# Fitting an antibody to a helical face of Helicobacter virulence-associated protein 2

A helical surface that mixes nonpolar side chains with lysines, glutamates and amides poses a double problem. A binder must cover the nonpolar area while offering partners to the polar groups it removes from water. Virulence-associated protein 2 from Helicobacter presented such a site to an antibody Fv. The structures and binding effects described here were computed, and are presumably reasonable estimates from a structure prediction model rather than measurements.

Target sequence: MKNRKALNFDLSTNELKKHFNSTAEAYSQIKIFMIENGFEHRQYSGYISKEPMNEREITKLVRKLNKQLSWLSTCVLNFDVTDIGEQHDLTHLLTGKKSKIAEFEISNESNEAKKTELIRKHR

Starting Fv: VH: QVQLVQSGAEVKKPGSSVKVSCKASGYDFNDRTISWVRQAPGQGLEYLGIIITLDDSPNYNEKFKGRVTITADKSTSTAYMELSSLRSEDTAVYYCARIVFLAPPGDDEGDVWGQGTMVTVSS VL: DVVMTQSPLSLPVTLGQPASISCRSSQSFLDSDDFAFLYWFQQRPGQSPRRLIYEGSNRFSGVPDRFSGSGSGTDFTLKISRVEAEDVGVYYCMQVHFSNTTFGQGTKLEIK

A model of the two together, with the target as the first chain:
Amino acid sequence: MKNRKALNFDLSTNELKKHFNSTAEAYSQIKIFMIENGFEHRQYSGYISKEPMNEREITKLVRKLNKQLSWLSTCVLNFDVTDIGEQHDLTHLLTGKKSKIAEFEISNESNEAKKTELIRKHR
Amino acid sequence: QVQLVQSGAEVKKPGSSVKVSCKASGYDFNDRTISWVRQAPGQGLEYLGIIITLDDSPNYNEKFKGRVTITADKSTSTAYMELSSLRSEDTAVYYCARIVFLAPPGDDEGDVWGQGTMVTVSS
Amino acid sequence: DVVMTQSPLSLPVTLGQPASISCRSSQSFLDSDDFAFLYWFQQRPGQSPRRLIYEGSNRFSGVPDRFSGSGSGTDFTLKISRVEAEDVGVYYCMQVHFSNTTFGQGTKLEIK
Repeated sequence: MKNRKALNFDLSTNELKKHFNSTAEAYSQIKIFMIENGFEHRQYSGYISKEPMNEREITKLVRKLNKQLSWLSTCVLNFDVTDIGEQHDLTHLLTGKKSKIAEFEISNESNEAKKTELIRKHR
Repeated sequence: QVQLVQSGAEVKKPGSSVKVSCKASGYDFNDRTISWVRQAPGQGLEYLGIIITLDDSPNYNEKFKGRVTITADKSTSTAYMELSSLRSEDTAVYYCARIVFLAPPGDDEGDVWGQGTMVTVSS
Repeated sequence: DVVMTQSPLSLPVTLGQPASISCRSSQSFLDSDDFAFLYWFQQRPGQSPRRLIYEGSNRFSGVPDRFSGSGSGTDFTLKISRVEAEDVGVYYCMQVHFSNTTFGQGTKLEIK
């Protein structure tokens, strides 16, 4: 029912300049709001919730954002939310192996099948 | 134990600048905000601004724009507030604080205030 | 700029009696009770401020239920149903809105 949420948006630079000397202040206000409301910043204008959220929670948050940032409605070009599935770290496929396989084996092999070699290994 | 420890008292002449440090310990300094508040002797509280500590993203009270600079150094877990063009009216105790303002309290460990830094501006 | 005006500025109260503090904002950034971006702080003598009430009416954890907040728009009230000796201090309202975040001038509560 609940998934982590990704928020992405685009703002009109021309409309922002009507409200701010530097458009950086607009993005700073959004970032402060998002950080305080349990999101982490991604590349571009993307934010991802640290915890899963239902549709009511994300809708309430977006309405709160709009009230906190009185300039936002005239400057936003689009604003969307996406449910995030499971994320996988594939860095090792580009740079080499990491020891996560050993941790993963311990987690998966703590079951009945490998009692003595549980460490993952007594090799 | 969560702590904010500020730099020591300062005596400054009018027209100079002061830079107060605020070192955090006992929590993850990154992905958080630090706010700055001052209190003149026998007077009320005054809000200076806020910063996201990870990427040095500040927002300033309009009254102090142009004179206040808030920064953060994630490598030392330290936030800074610099006030320039000092006047006698800037004589105050300056506080840093970890306060979440834009959301209701959640998993936060509550408000954390620094001990305050007395800045005296005199001829 | 936003001005937050508190009344009264000095409030002597007999132990066990109620107290009421008013806060008025010169400008509303608060369009509904659901998002009243207004806080109440308490500063005991010689201590750092602490939050009492968030979003107009919600108590922070550890704040006694004798404290209550109400109001909307530009007018807000903090009430203490029965004042205790430990309630001595200065009370501040604060409207939270980025560059316009502003404290009231404070109300000093004293036991007479």

Residues were numbered sequentially along each chain, without an antibody scheme, and those of the binder are marked heavy or light. Initially the heavy chain lay mainly along target residues E25 to N37, and the light chain along target K60 to L69. A script chose the substitutions, and each candidate was built on and compared with the best design so far.

## 1. Heavy L102F

Heavy L102, in CDR-H3, lay against target I32, F33 and E36, and its backbone hydrogen-bonded to E36 and K64. With phenylalanine there, predicted binding was stronger, and the substitution was carried forward. The new residue kept those contacts, reached target Q68 and added a backbone hydrogen bond to N37. The larger ring probably filled the space between the two helices more completely.

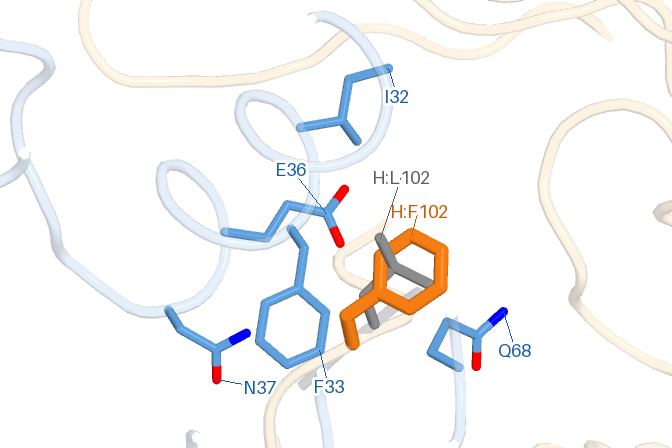
Heavy L102F, with the old side chain in gray, the new one in orange and target I32, F33, E36, N37 and Q68 in blue. Each close-up shows one of several predicted models, with close polar atoms joined by dashes; a bond that most other predictions lack is treated as absent in the text.

## 2. Light F37V

Valine replaced light F37, a CDR-L1 residue resting on target K64 and Q68. The candidate was predicted to bind far worse. Valine made no steady contact and the pose shifted, with heavy T33 losing its hydrogen bond to target E36 and heavy I50 leaving target I32. Although other contacts formed, the short side chain seemed unable to brace the light chain as the ring had.

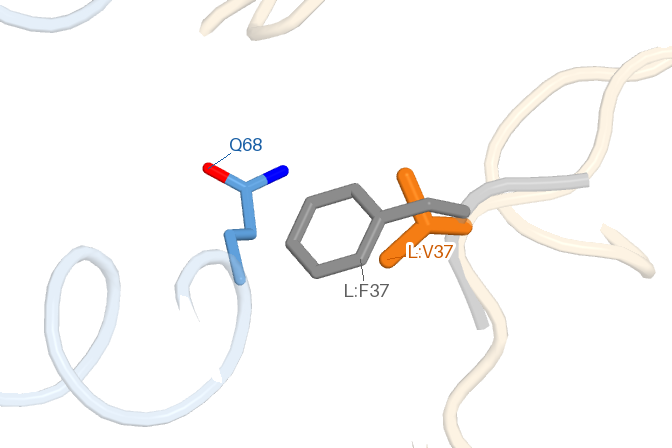
Light F37V near target Q68, with the old binder laid onto the new pose.

## 3. Heavy T33V + heavy D107S

Heavy T33, in CDR-H1, touched and hydrogen-bonded to target E36, whereas heavy D107, in CDR-H3, had no steady partner. Changing them to valine and serine was predicted to destabilize the complex severely, and no reliable pose emerged. Valine resembles threonine in shape but has no hydroxyl to offer a carboxylate. This was a plausible cause, though the two substitutions were not separated.

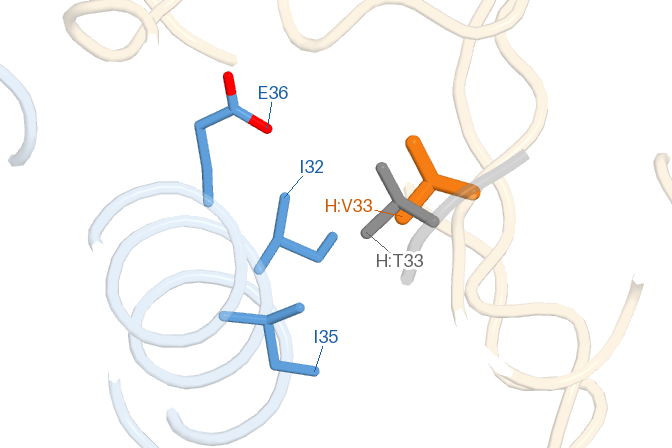
Heavy T33V beside target I32, I35 and E36.

## 4. Light F98Q

Light F98, in CDR-L3, sat among target Q29, I32, Q68 and L69 and was exchanged for glutamine. This was expected to reduce affinity sharply. The Fv could no longer be placed with confidence, perhaps because an amide is costly to bury against isoleucine and leucine.

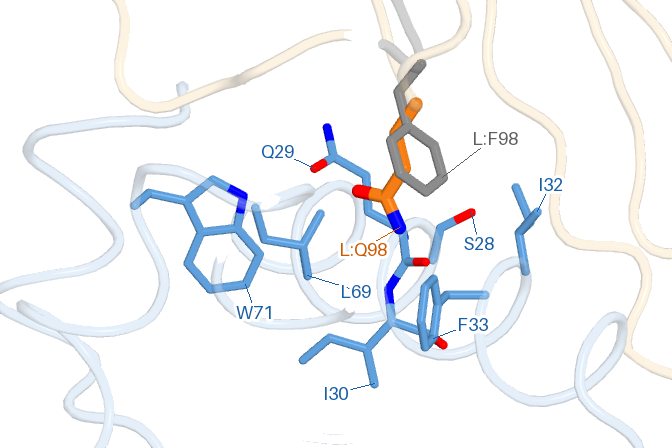
Light F98Q laid onto the earlier pose, among target residues including Q29, I32, F33 and L69.

## 5. Light F35W + light F98T

Tryptophan replaced light F35, which lay across target K60, K64 and K67 from CDR-L1, and threonine replaced light F98 beside target Q29, I32, Q68 and L69. Predicted binding was much weaker, and the pose was uncertain. A short polar residue at light 98 may have shared the difficulty of glutamine, but the bulkier tryptophan could also have contributed.

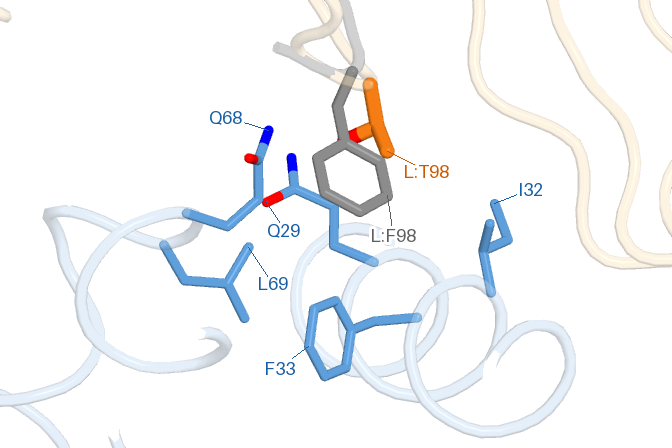
Light F98T laid onto the earlier pose, with target Q29, I32, F33, Q68 and L69.

## 6. Heavy A103T

Heavy A103, in CDR-H3, rested against target N37. Threonine at this position was predicted to impair binding greatly and left no dependable pose. Its branched side chain may have crowded a stretch of loop whose backbone approached the target closely enough to form hydrogen bonds.

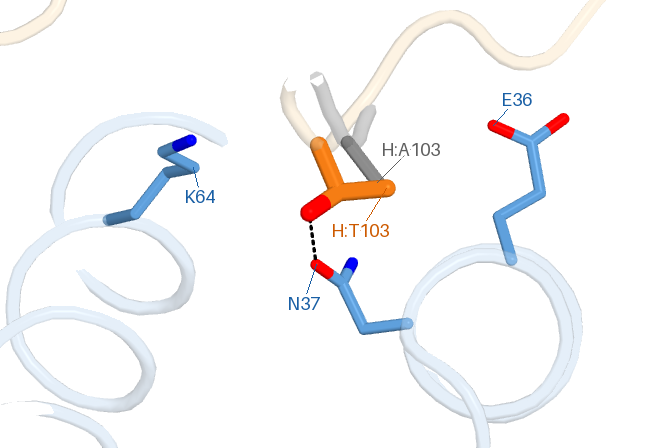
Heavy A103T with target E36, N37 and K64.

## 7. Heavy I50K + light F37W

Heavy I50, in CDR-H2, covered target I32, and light F37 met target K64 and Q68. With lysine and tryptophan in their places, the Fv was predicted to bind far worse and had no well-defined position. A charge buried against isoleucine or an oversized ring could each have been responsible.

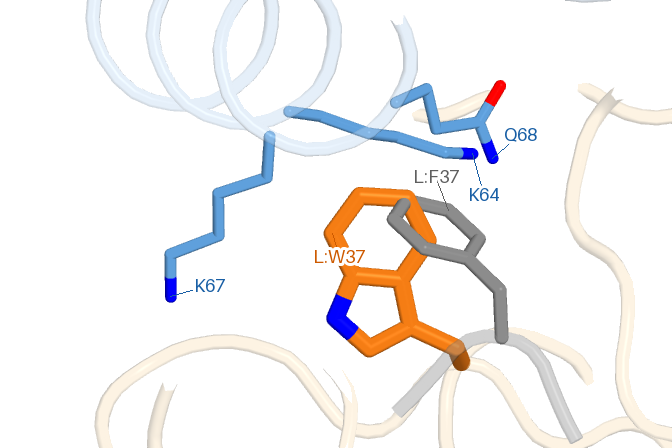
Light F37W with target K64, K67 and Q68.

## 8. Heavy D31F + heavy D55W

Heavy D31 in CDR-H1 and heavy D55 in CDR-H2 formed salt bridges with target K50 and K31, respectively. Making both aromatic was expected to reduce affinity substantially, and no trustworthy pose remained. Rings can lie along lysine side chains, but here they apparently could not replace the charge pairing. Which substitution mattered more was unresolved.

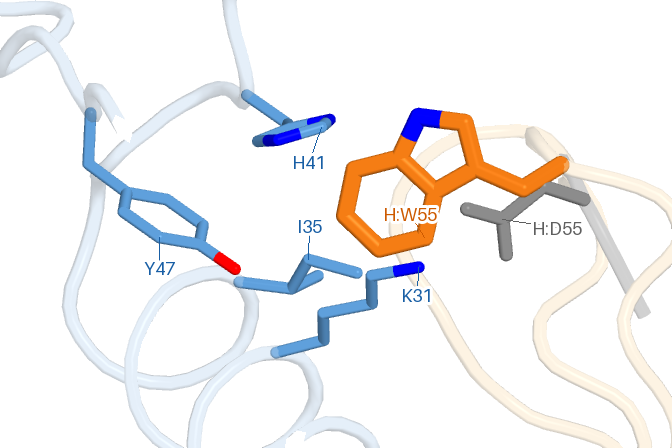
Heavy D55W with target K31, I35, H41 and Y47.

## 9. Heavy I99L

Heavy I99, in CDR-H3, only grazed target E36 and was changed to its isomer leucine. Predicted binding was weaker. Leucine made the same marginal contact, so the interface offered no explanation, although moving the branch point might have altered packing within the Fv.

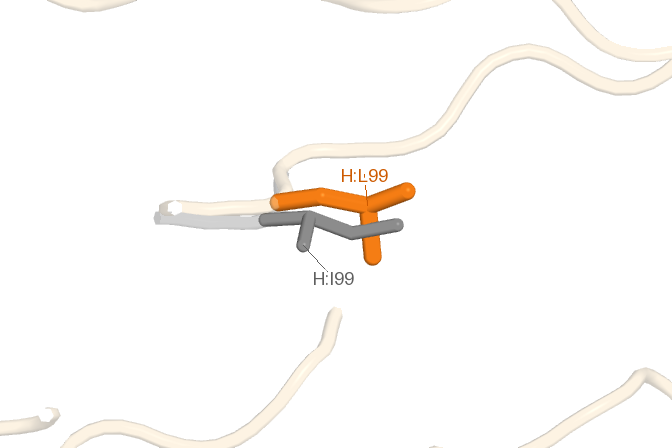
Heavy I99L, with no target residue close enough to be drawn.

## 10. Light F98M

Methionine replaced light F98 amid target Q29, I32, Q68 and L69. The substitution was predicted to stabilize the complex and joined heavy L102F in the best design so far.

Methionine contacted target Q29, I32, L69 and now F33, and its backbone hydrogen-bonded to Q68. Heavy N59 gained a hydrogen bond to target Q29, while heavy D31 lost its salt bridge and heavy F102 its packing against target E36. A flexible nonpolar chain probably followed this patch more closely than a rigid ring. Glutamine, similar in length but polar, had fared much worse, suggesting that flexibility alone was insufficient.

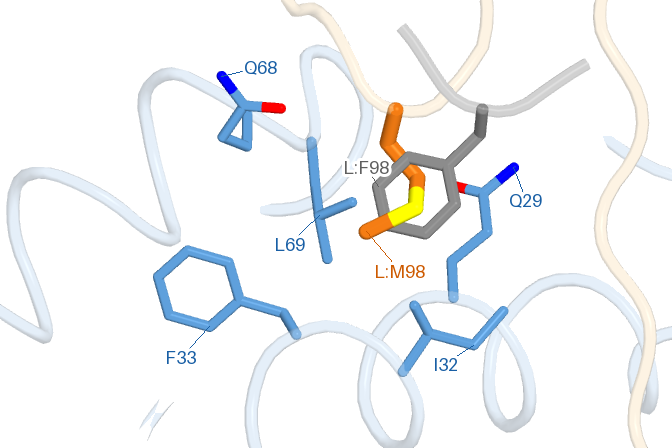
Light F98M among target Q29, I32, F33, Q68 and L69.

## 11. Light H97L + light M98F

Leucine replaced light H97, which touched target Q68 and hydrogen-bonded to its backbone. Neighbouring light M98, against target Q29, I32, F33 and L69, reverted to phenylalanine. Together they were predicted to impair binding markedly. Leucine kept the packing without the hydrogen bond, phenylalanine matched the contacts of methionine, and heavy N59 lost its hydrogen bond to target Q29 and its contact with I32. The reversion plausibly surrendered the previous gain, but the share of each substitution was unclear.

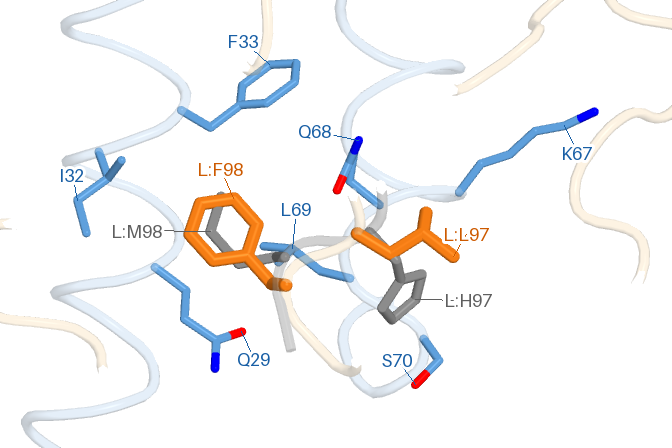
Light H97L + light M98F with target residues including Q29, I32, F33, Q68 and L69.

## 12. Heavy P104V

Heavy P104, in CDR-H3, made only glancing contact with target N37 and K64. With valine there, predicted binding was far weaker. Valine still brushed target N37, and heavy I52 gained contact with target I35, so the contacts did not account for the loss. Proline may have held the loop in a favorable shape.

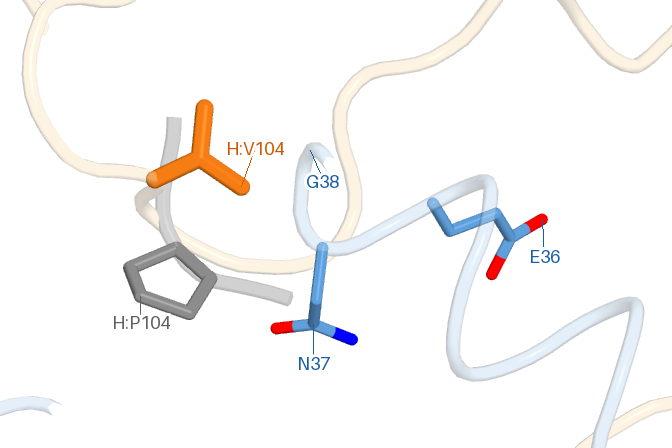
Heavy P104V near target E36, N37 and G38, with the old binder laid onto the new pose.

## 13. Heavy F102K

Lysine replaced heavy F102, whose ring met target I32, F33 and Q68 and whose backbone bonded to E36 and N37. The change was predicted to destabilize the complex strongly, and no convincing pose was found. A site that accommodated leucine and phenylalanine presumably offered little compensation for burying a charge.

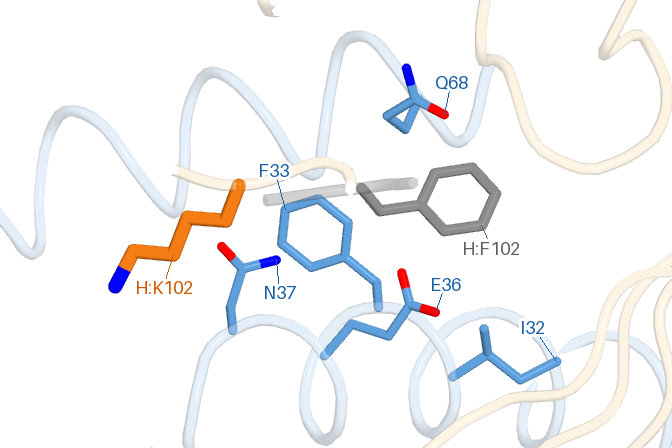
Heavy F102K laid onto the earlier pose, with target I32, F33, E36, N37 and Q68.

## 14. Heavy I52M + light V96S

Heavy I52, in CDR-H2, lay on target K31 and I32, and light V96, in CDR-L3, bonded through its backbone to target Q68. The candidate bearing methionine and serine was predicted to bind much worse. Serine kept the backbone bond, while methionine traded target I32 for I35. Heavy N59, heavy F102 and light H97 lost packing against target I32, F33 and Q68, respectively, suggesting a wider loosening that either substitution could have begun.

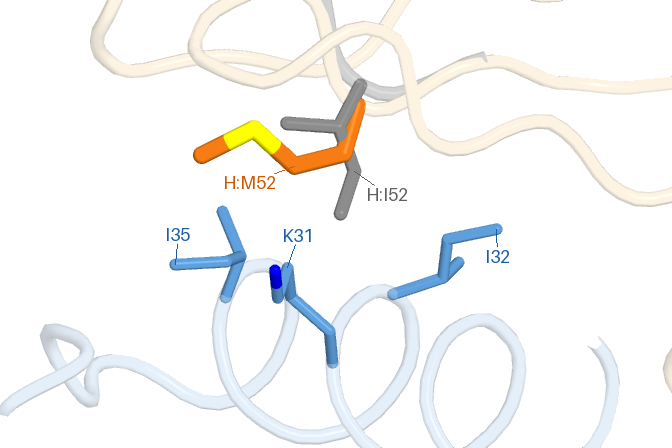
Heavy I52M with target K31, I32 and I35.

## 15. Light S99P

Light S99, in CDR-L3, scarcely reached target Q29. Proline there was expected to reduce affinity greatly. It made no steady contact, and the Fv took a different pose. Proline restricts the backbone and removes its amide hydrogen, which may have distorted the loop carrying light M98.

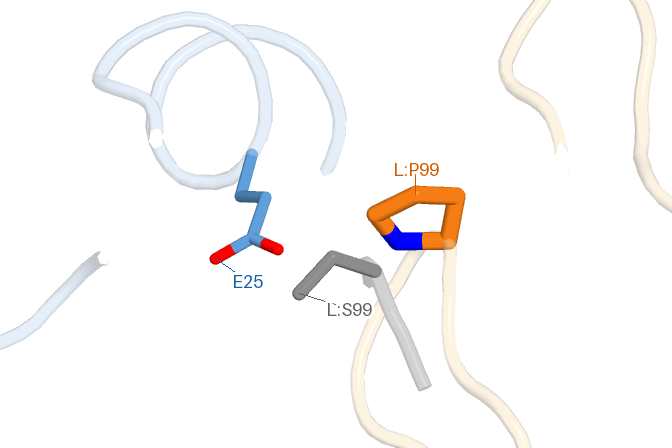
Light S99P near target E25, with the old binder laid onto the new pose.

## 16. Light F37N

Asparagine replaced light F37 against target K64 and Q68. Predicted binding was far weaker, and the arrangement of the complex was unresolved. Like valine, asparagine probably lacked the reach and broad surface needed to support these long target side chains.

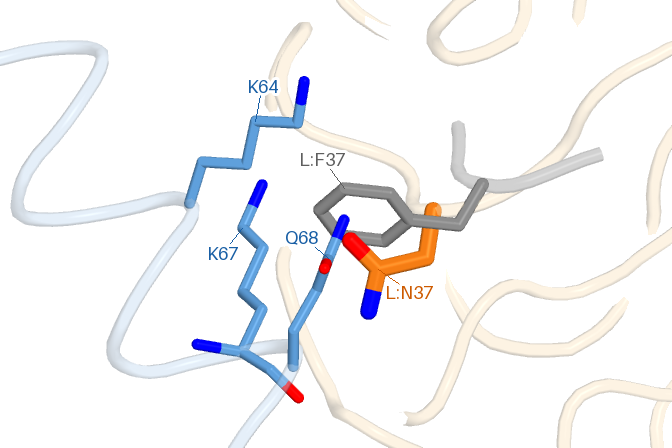
Light F37N with target K64, K67 and Q68.

## 17. Heavy I52V + light H97L

Valine replaced heavy I52 on target K31 and I32, and leucine replaced light H97, which touched and hydrogen-bonded to target Q68. The pair was predicted to improve binding and was retained.

Valine contacted target K31, I32 and I35, while leucine kept only the packing against Q68. Heavy S57 gained contact with target S28 and a hydrogen bond to K31, and heavy D31 recovered its salt bridge to target K50, although heavy F102 left target F33. The smaller valine may have let CDR-H2 settle closer, but neither substitution was tested alone. Since light H97L also appeared in candidate 11, losing its hydrogen bond was evidently tolerable in some combinations.

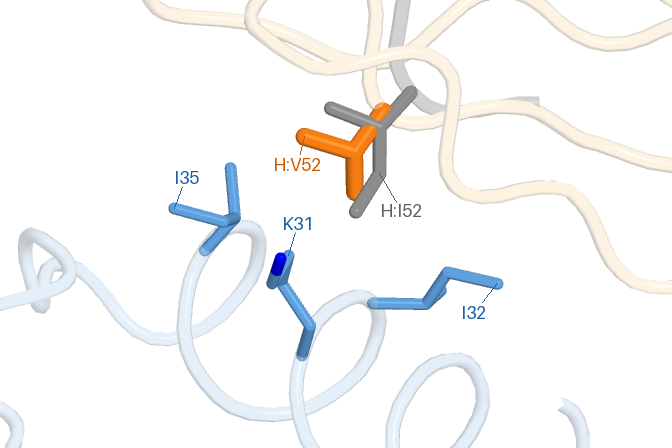
Heavy I52V with target K31, I32 and I35.

## The resulting design and the preferences of the site

Candidate 17 was the best overall, carrying heavy I52V + heavy L102F + light H97L + light F98M. It was predicted to bind far better than the starting Fv, with a confidently modelled interface.

Final Fv: VH: QVQLVQSGAEVKKPGSSVKVSCKASGYDFNDRTISWVRQAPGQGLEYLGIIVTLDDSPNYNEKFKGRVTITADKSTSTAYMELSSLRSEDTAVYYCARIVFFAPPGDDEGDVWGQGTMVTVSS VL: DVVMTQSPLSLPVTLGQPASISCRSSQSFLDSDDFAFLYWFQQRPGQSPRRLIYEGSNRFSGVPDRFSGSGSGTDFTLKISRVEAEDVGVYYCMQVLMSNTTFGQGTKLEIK

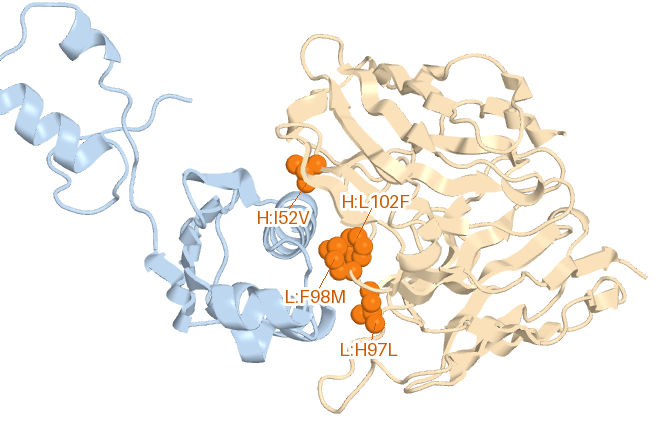
The final complex, with the target in pale blue, the binder in pale orange and side chains that differ from the start as orange spheres.

The predictions favored a nonpolar centre around target I32, F33 and L69, with phenylalanine at heavy 102, methionine at light 98 and isoleucine retained at heavy 50. Valine at heavy 52 and leucine at light 97 were favored as a pair. Phenylalanines at light 35 and 37 covered the long side chains of the target helix from K60 to Q68.

Around this centre, the favored design matched polar groups. The hydroxyl of heavy T33 and the CDR-H3 backbone served target E36. Heavy D31 and D55 paired with target K50 and K31, light D31 and D33 with target K67, light E55 with target K64, and heavy K65 with target E25.

The predictions disfavored polar or charged residues at light 98 and heavy 102, and small ones at light 37. Removing the heavy-chain hydroxyl or aspartates also appeared costly, although that evidence came only from paired substitutions. Little direct contact did not make a position safe to change: the predictions favored keeping isoleucine at heavy 99, alanine at heavy 103 and proline at heavy 104, and avoiding proline at light 99.